The target is a glutathione-dependent peroxiredoxin from Alphaproteobacteria, a member of an enzyme family that reduces peroxides.

Target sequence: MTISLGDTLPSVTLFTKNENEVQKFDLSKWSLNKKVVFFFVPGAFTQTCSKQHLPGFVSKRDEFAKKGVDAVACISVNDPHVMLAWGHQSGAIGKIEMLSDPKAEFATALGTVKDFGQPLGIRSKRCGFVTEGGLITYLHIEEPGELSGSSAIEMLAALSC

The site joins the target's N-terminal loop to a nearby patch of strands and turns. A helical minibinder of 91 residues lies across it, using its third and fourth helices.

Starting binder sequence: DDKAAERMYKSFSPEDKAFVEKNLKKFKKVEKDIEKAQKFLKKISKAIRKIEKAGGKNPSKKQRRQLRRLRVLKSIVAKRTLREIRRLRSQ

Backbone model:
């Protein structure tokens, strides 16, 4: 079953890493009093994710804040060590929450989980969503190879409407 | 579509309207508590998913009726929950 507008965020634990340790990240609790922009990518360091998707959110972070967005979070099935390294390389640290879903539990609960086969394995489809107090108020799941409604430009425009 | 849910509600039988109104009365008791409002909404979503799973590709006439009224209820509850979230943020 795929998540839809008006659903609440599933109760899952994600992971993040700081300089010292991997930490559990309680997504539902963290989101409860916030307006959050999320984007889920098929994989850290991959071409579209690294050249277009994440950089778009990094460059527009202040514009999201002007629209009342409290946080922007990037999610991938990559482990937290990979997500931290990718965040550093991409200039995202301090701007974008780099979150790990290493068993694809969040992707599964959203209904975006997909087996990309060899050599990529179980990952998530590319998607973007906005929550307000944990309620989904915007959602776009990309078709394979597309970057459209989950892009920073389009999600920022959707917040203006 | 907000207008689609309103049109569907207006077309409901008295019994289906009563189902929606009974549940809205229950929701009104908790709608000011965001956490409880979200739990209420999650219960509606679970009920919908159970019927969708049970009906599969060819839901019965009874299952389609149940889904229609639950989806209308979900739309109203989600909209009111969001309105309350936004109201509290503006204080």

In the starting complex, the target's Leu135 forms a nonpolar centre, with its Asp7, Asp70 and Glu132 around the rim. All structures and binding effects described here are computed, and none has been measured. Each mutant is built on, and compared with, the best design so far, called the reference.

## Mutant 1: Lys74 to Met

Binder Lys74, in helix 4, makes a hydrogen bond to target Ser4 and a salt bridge with target Asp7. In predicted binding, the Lys74 to Met mutant is severely impaired, and it is dropped. No reliable complex emerges. Methionine has similar reach but no charge, so losing the pairing with target Asp7 is a likely cause.

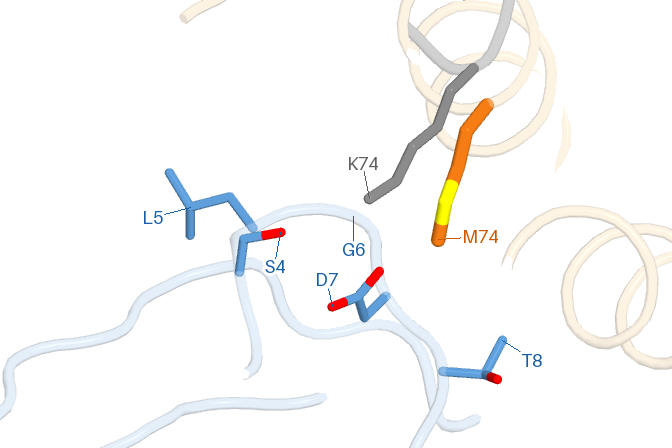
Binder Lys74 to Met near target Ser4 and Asp7, with the old side chain gray, the new one orange and target residues blue. In every panel, a dashed line is a polar contact in that particular model; the discussion ignores those that don't recur across predictions.

## Mutant 2: Ile85 to Leu, Arg89 to Tyr

Both replacements fall in helix 4, where Ile85 rests on target Glu132 and Gly133, and Arg89 hydrogen-bonds to the backbone of target Gly68 and pairs with target Asp70. After these replacements, predicted affinity is much lower, and neither is kept. The binder's placement becomes uncertain. The lost charge, the shifted side-chain branch or both could be responsible.

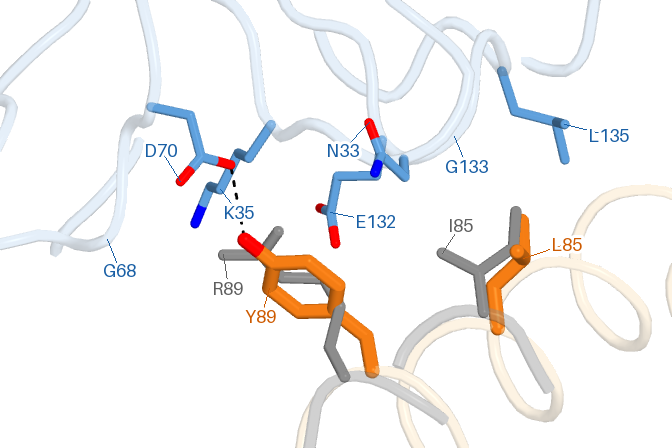
Binder Ile85 to Leu and Arg89 to Tyr, with target Gly68, Asp70, Glu132 and Gly133.

## Mutant 3: Leu82 to Tyr

Leu82, in helix 4, sits against target Glu132 and Thr137. With tyrosine there, computed affinity falls sharply, so leucine stays. The mutant has no dependable bound arrangement, perhaps because the ring is too large for the space.

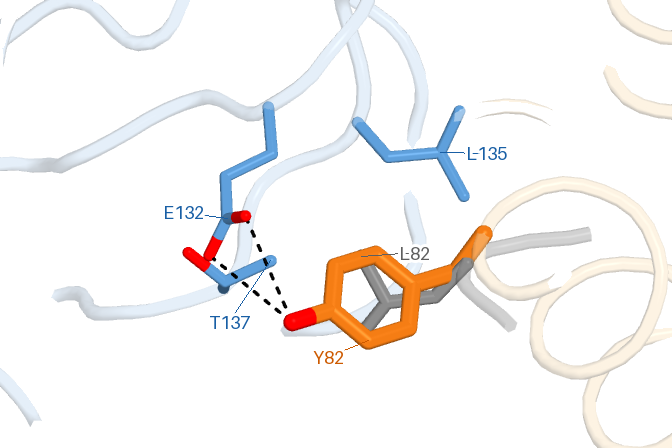
Binder Leu82 to Tyr, with target Glu132, Leu135 and Thr137.

## Mutant 4: Arg49 to Leu, Thr81 to Val

Arg49, in helix 3, lies against target Met1, and Thr81, in helix 4, against target Leu135. Carrying both replacements, the binder is predicted to bind much like the reference, which is retained. Leu49 still meets target Met1, while Val81 only grazes target Leu135. Neither the arginine's charge nor the threonine's hydroxyl seems essential, though opposing effects could cancel.

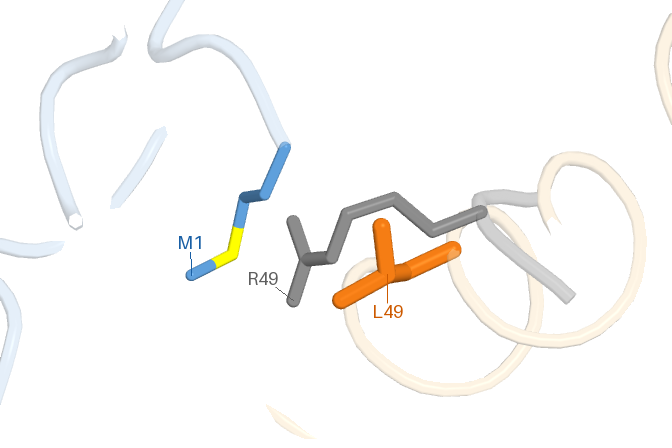
Binder Arg49 to Leu beside target Met1.

## Mutant 5: Ala78 to Phe

Ala78, in helix 4, scarcely reaches target Gly6 and Leu135. Should the binder carry phenylalanine here, its affinity is expected to rise, and this mutant becomes the reference.

The ring packs against target Gly6, Leu135 and Ile136. Binder Gln38 and Ile85 also gain contact with target Leu135, and binder Leu41 with target Thr8, although Lys74 loses its hydrogen bond to target Ser4. Glycine leaves its backbone open to a flat ring, so phenylalanine probably fills space that alanine leaves empty between the target's loop and strand.

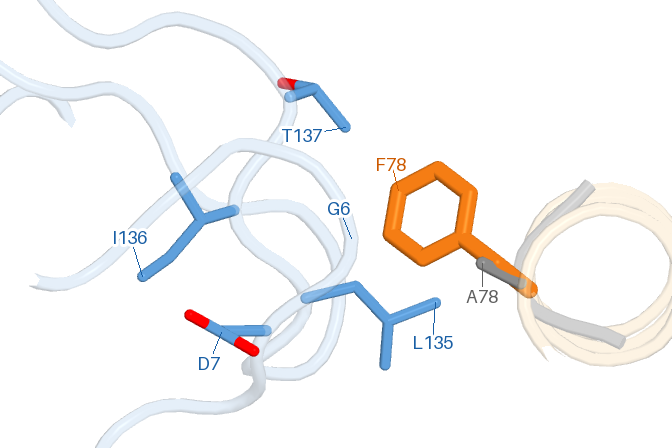
Binder Ala78 to Phe, with target Gly6, Leu135 and Ile136.

## Mutant 6: Ser90 to Arg

Ser90, at the end of helix 4, has no lasting contact with the target. The mutant's modelled binding parallels that of the reference, and serine stays. Arginine finds no steady partner either, which probably explains why its charge adds little.

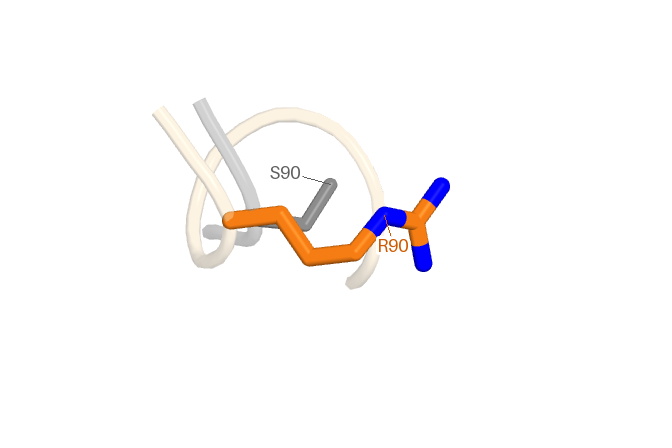
Binder Ser90 to Arg, with no target residue close enough to draw.

## Mutant 7: Lys42 to Arg

Lys42, in helix 3, leans on target Thr8. Binding-wise, the arginine mutant is predicted to be essentially unchanged, and it is not adopted. Arg42 makes the same contact, suggesting that either long, basic side chain serves.

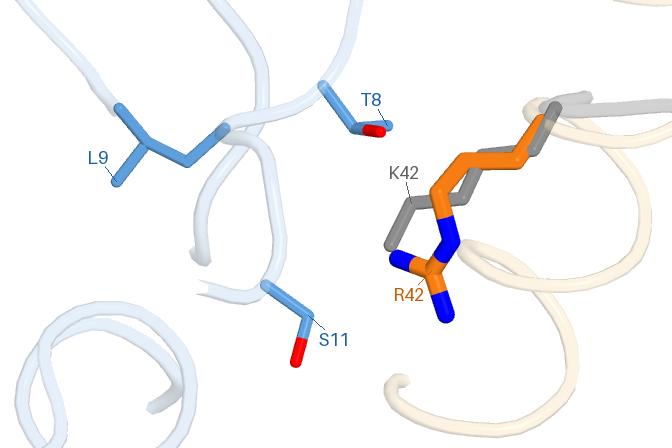
Binder Lys42 to Arg, with target Thr8, Leu9 and Ser11.

## Mutant 8: Lys10 to Asn

Binder Lys10 is in helix 1 and does not steadily engage the target. After its replacement by asparagine, computed affinity is about the same, and the reference stands. Asn10 also stays clear, as expected of a position outside the interface.

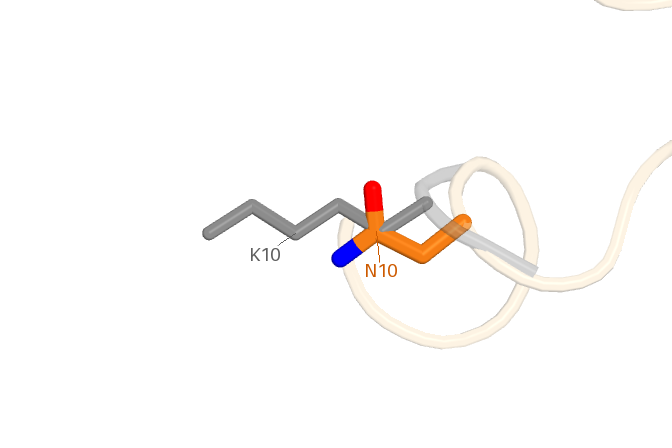
Binder Lys10 to Asn, with no target residue near enough to show.

## Mutant 9: Phe78 to Met

The reference's Phe78 covers target Gly6, Leu135 and Ile136. With methionine in its place, predicted affinity falls, so phenylalanine is kept.

Met78 touches target Leu5, Gly6 and Thr137, and binder Lys74 gains a hydrogen bond to the backbone of target Leu5. In helix 3, however, Glu35, Gln38 and Leu41 lose their respective contacts with target Leu32, Leu135 and Thr8. A flexible chain may seat the two helices less well than a rigid ring.

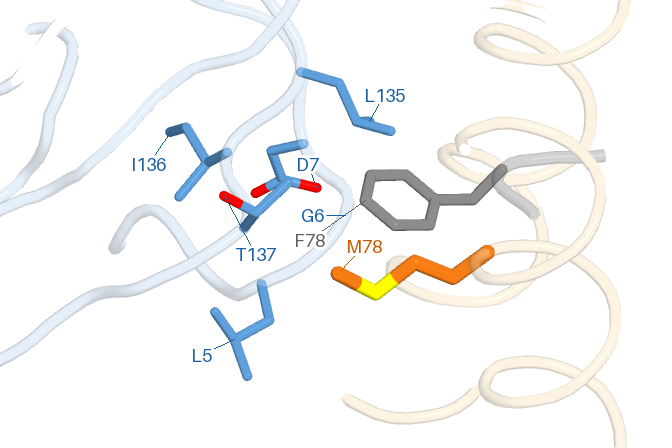
Binder Phe78 to Met, with target Leu5, Gly6, Leu135, Ile136 and Thr137.

## Mutant 10: Phe78 to Leu

Here leucine replaces the ring that spans target Gly6, Leu135 and Ile136. Carrying Leu78, the binder is predicted to bind far worse than the reference, and the mutant is discarded.

Leu78 reaches only target Gly6. Binder Leu82 trades target Glu132 for Leu135, and helix 3 again loses packing at target Leu32 and Thr8. Hydrophobicity alone appears insufficient, since the shorter, branched side chain does not bridge loop and strand.

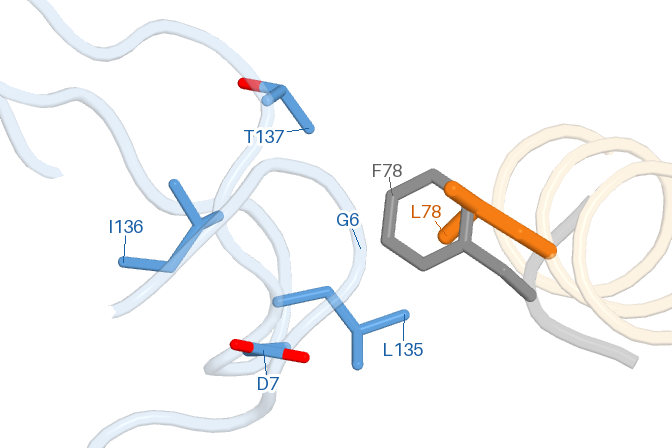
Binder Phe78 to Leu, with target Gly6, Leu135 and Ile136.

## Mutant 11: Lys74 to Arg, Phe78 to Tyr

In the reference, Lys74 touches target Gly6 and pairs with target Asp7, while Phe78 lies on target Gly6, Leu135 and Ile136. Should the binder carry both replacements, its affinity is expected to fall steeply, so neither goes forward.

Arg74 keeps the salt bridge and hydrogen-bonds to the backbone of target Gly6. Tyr78 contacts target Gly6 and Leu135 and hydrogen-bonds to the backbone of target Ile136. Yet helix 3 loses packing at target Leu32, Leu135 and Thr8. Accommodating the new bonds may shift the binder, but the two replacements' effects cannot be separated.

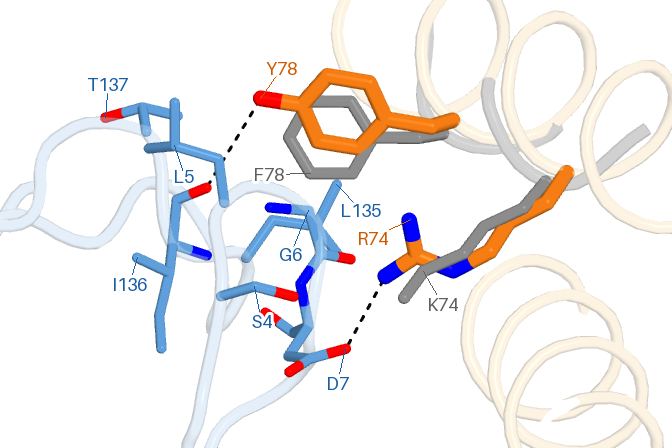
Binder Lys74 to Arg and Phe78 to Tyr, with target Gly6, Asp7, Leu135 and Ile136.

## Mutant 12: Glu35 to Gln, Arg86 to Phe

Glu35, in helix 3, rests on target Leu32, and Arg86, in helix 4, forms a salt bridge with target Glu132. In modelled binding, this mutant badly underperforms the reference and is set aside. Gln35 preserves its contact, whereas Phe86 has no steady partner. The lost salt bridge is a plausible cause, although neither replacement is tested alone.

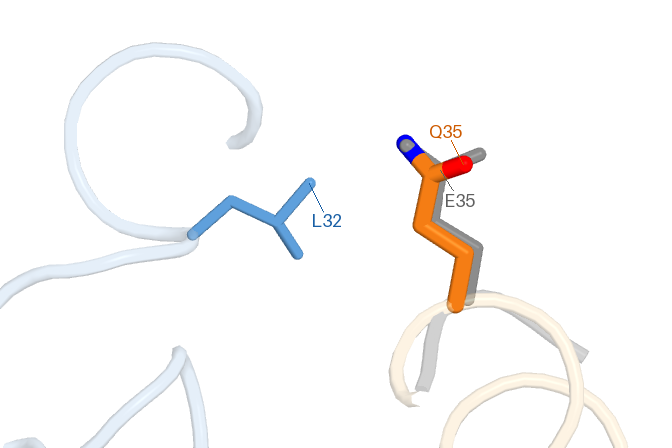
Binder Glu35 to Gln beside target Leu32.

## Mutant 13: Leu82 to Asp

Aspartate replaces the leucine that nestles against target Glu132 and Thr137. The mutant's predicted binding is greatly impaired, and Leu82 remains. There is no trustworthy complex to inspect, but the carboxylate probably sacrifices nonpolar packing and repels target Glu132.

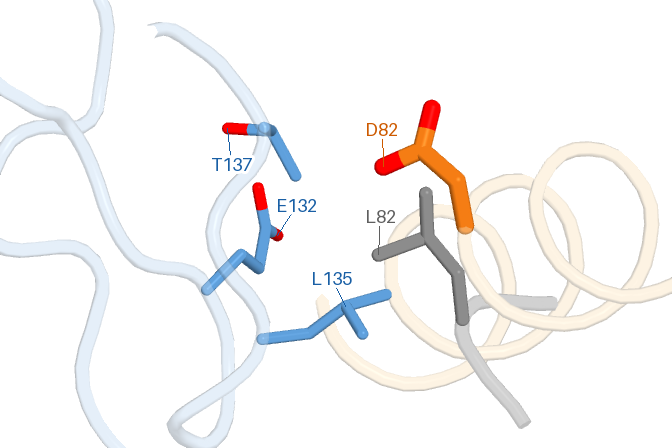
Binder Leu82 to Asp, with target Glu132, Leu135 and Thr137.

## Mutant 14: Phe78 to Arg, Thr81 to Ile

Binder Phe78 and Thr81 both contact target Leu135, and the ring also meets target Gly6 and Ile136. After the two replacements, computed affinity is far lower, and the reference is retained.

Ile81 holds onto target Leu135, which binder Leu82 now touches too, but Arg78 meets only target Gly6. Helix 3 loses packing at target Leu32, Leu135 and Thr8. The resemblance to other position 78 mutants casts suspicion on arginine, though this pair alone cannot settle it.

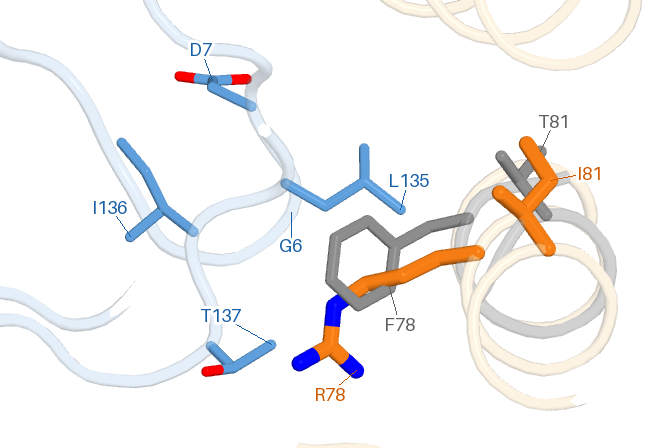
Binder Phe78 to Arg and Thr81 to Ile, with target Gly6, Leu135 and Ile136.

## Mutant 15: Thr81 to Ile

Binder Thr81, which contacts target Leu135, is now replaced on its own. With isoleucine there, predicted affinity stays about where it was, and the change is not kept. Ile81 makes the same contact. Its neutrality points to Arg78, a charge in a largely nonpolar spot, as the source of the previous mutant's loss.

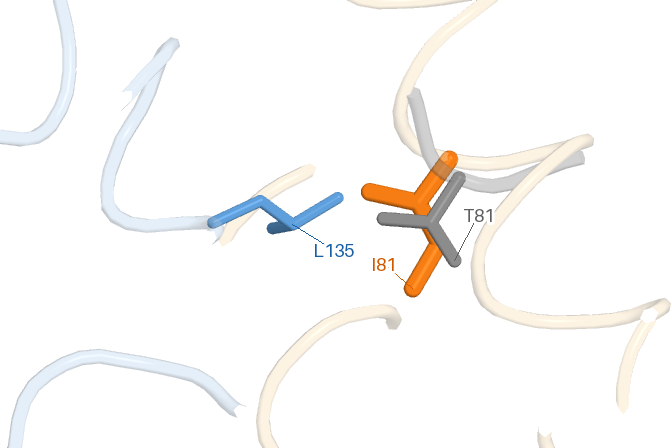
Binder Thr81 to Ile beside target Leu135.

## Mutant 16: Arg49 to Trp, Thr81 to Ala

In the reference, Arg49 lies along target Met1 and Thr81 meets target Leu135. Carrying both replacements, the binder is predicted to bind better than the reference, and it takes that role.

Trp49 packs against target Met1, while Ala81 only brushes target Leu135. Binder Ile34 gains contact with target Leu32, and Gln38 loses contact with target Leu135. The broad indole may suit methionine's polarizable side chain, or alanine may let the helices settle differently. Neither replacement can be credited alone.

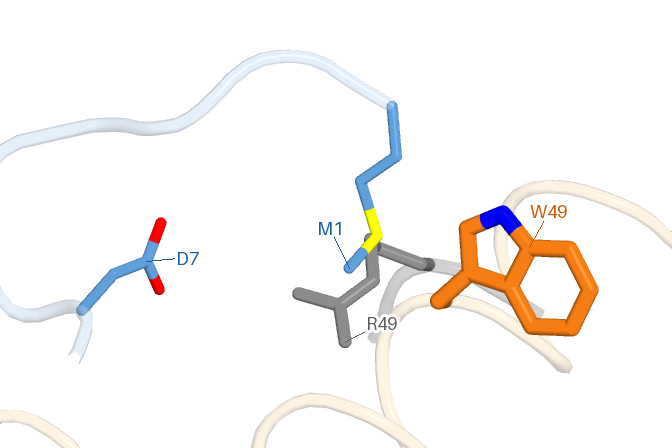
Binder Arg49 to Trp, with target Met1 and Asp7.

## The resulting design and what the target favors

The best design is mutant 16, which differs from the start by Arg49 to Trp, Ala78 to Phe and Thr81 to Ala. It is predicted to bind far better than the starting binder, with a confidently modelled interface.

Final binder sequence: DDKAAERMYKSFSPEDKAFVEKNLKKFKKVEKDIEKAQKFLKKISKAIWKIEKAGGKNPSKKQRRQLRRLRVLKSIVFKRALREIRRLRSQ

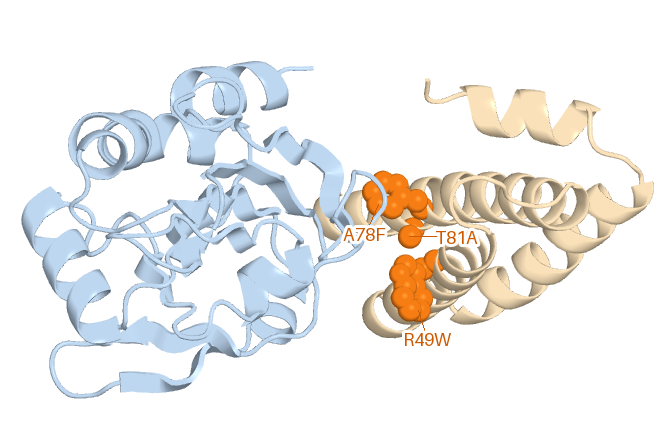
The whole final complex, with the target pale blue, the binder pale orange and side chains that differ from the start as orange spheres.

The predictions favor a closely fitted nonpolar centre. Binder position 78 prefers phenylalanine over target Gly6 and Leu135. Alanine, methionine and leucine fare worse, as do tyrosine and arginine in paired replacements. Position 82 prefers leucine to bulky tyrosine or acidic aspartate, and binder Leu41 and Ile85 complete the packing around target Leu135. Position 81 is more permissive, with the best result coming from alanine there together with Trp49 on target Met1.

Around that centre, the predictions favor basic side chains facing the target's acids: binder Lys74 with target Asp7, Arg86 with target Glu132, and Arg89 with target Asp70. Every mutant lacking one of these charges is predicted to bind far worse, although only Lys74 is tested alone. Binder position 42 accepts lysine or arginine, and the replacements at 10 and 90 make little difference. The changes to avoid, on this computed evidence, are those that remove the rim's salt bridges, put charge into the centre, or gain a local hydrogen bond while loosening helix 3.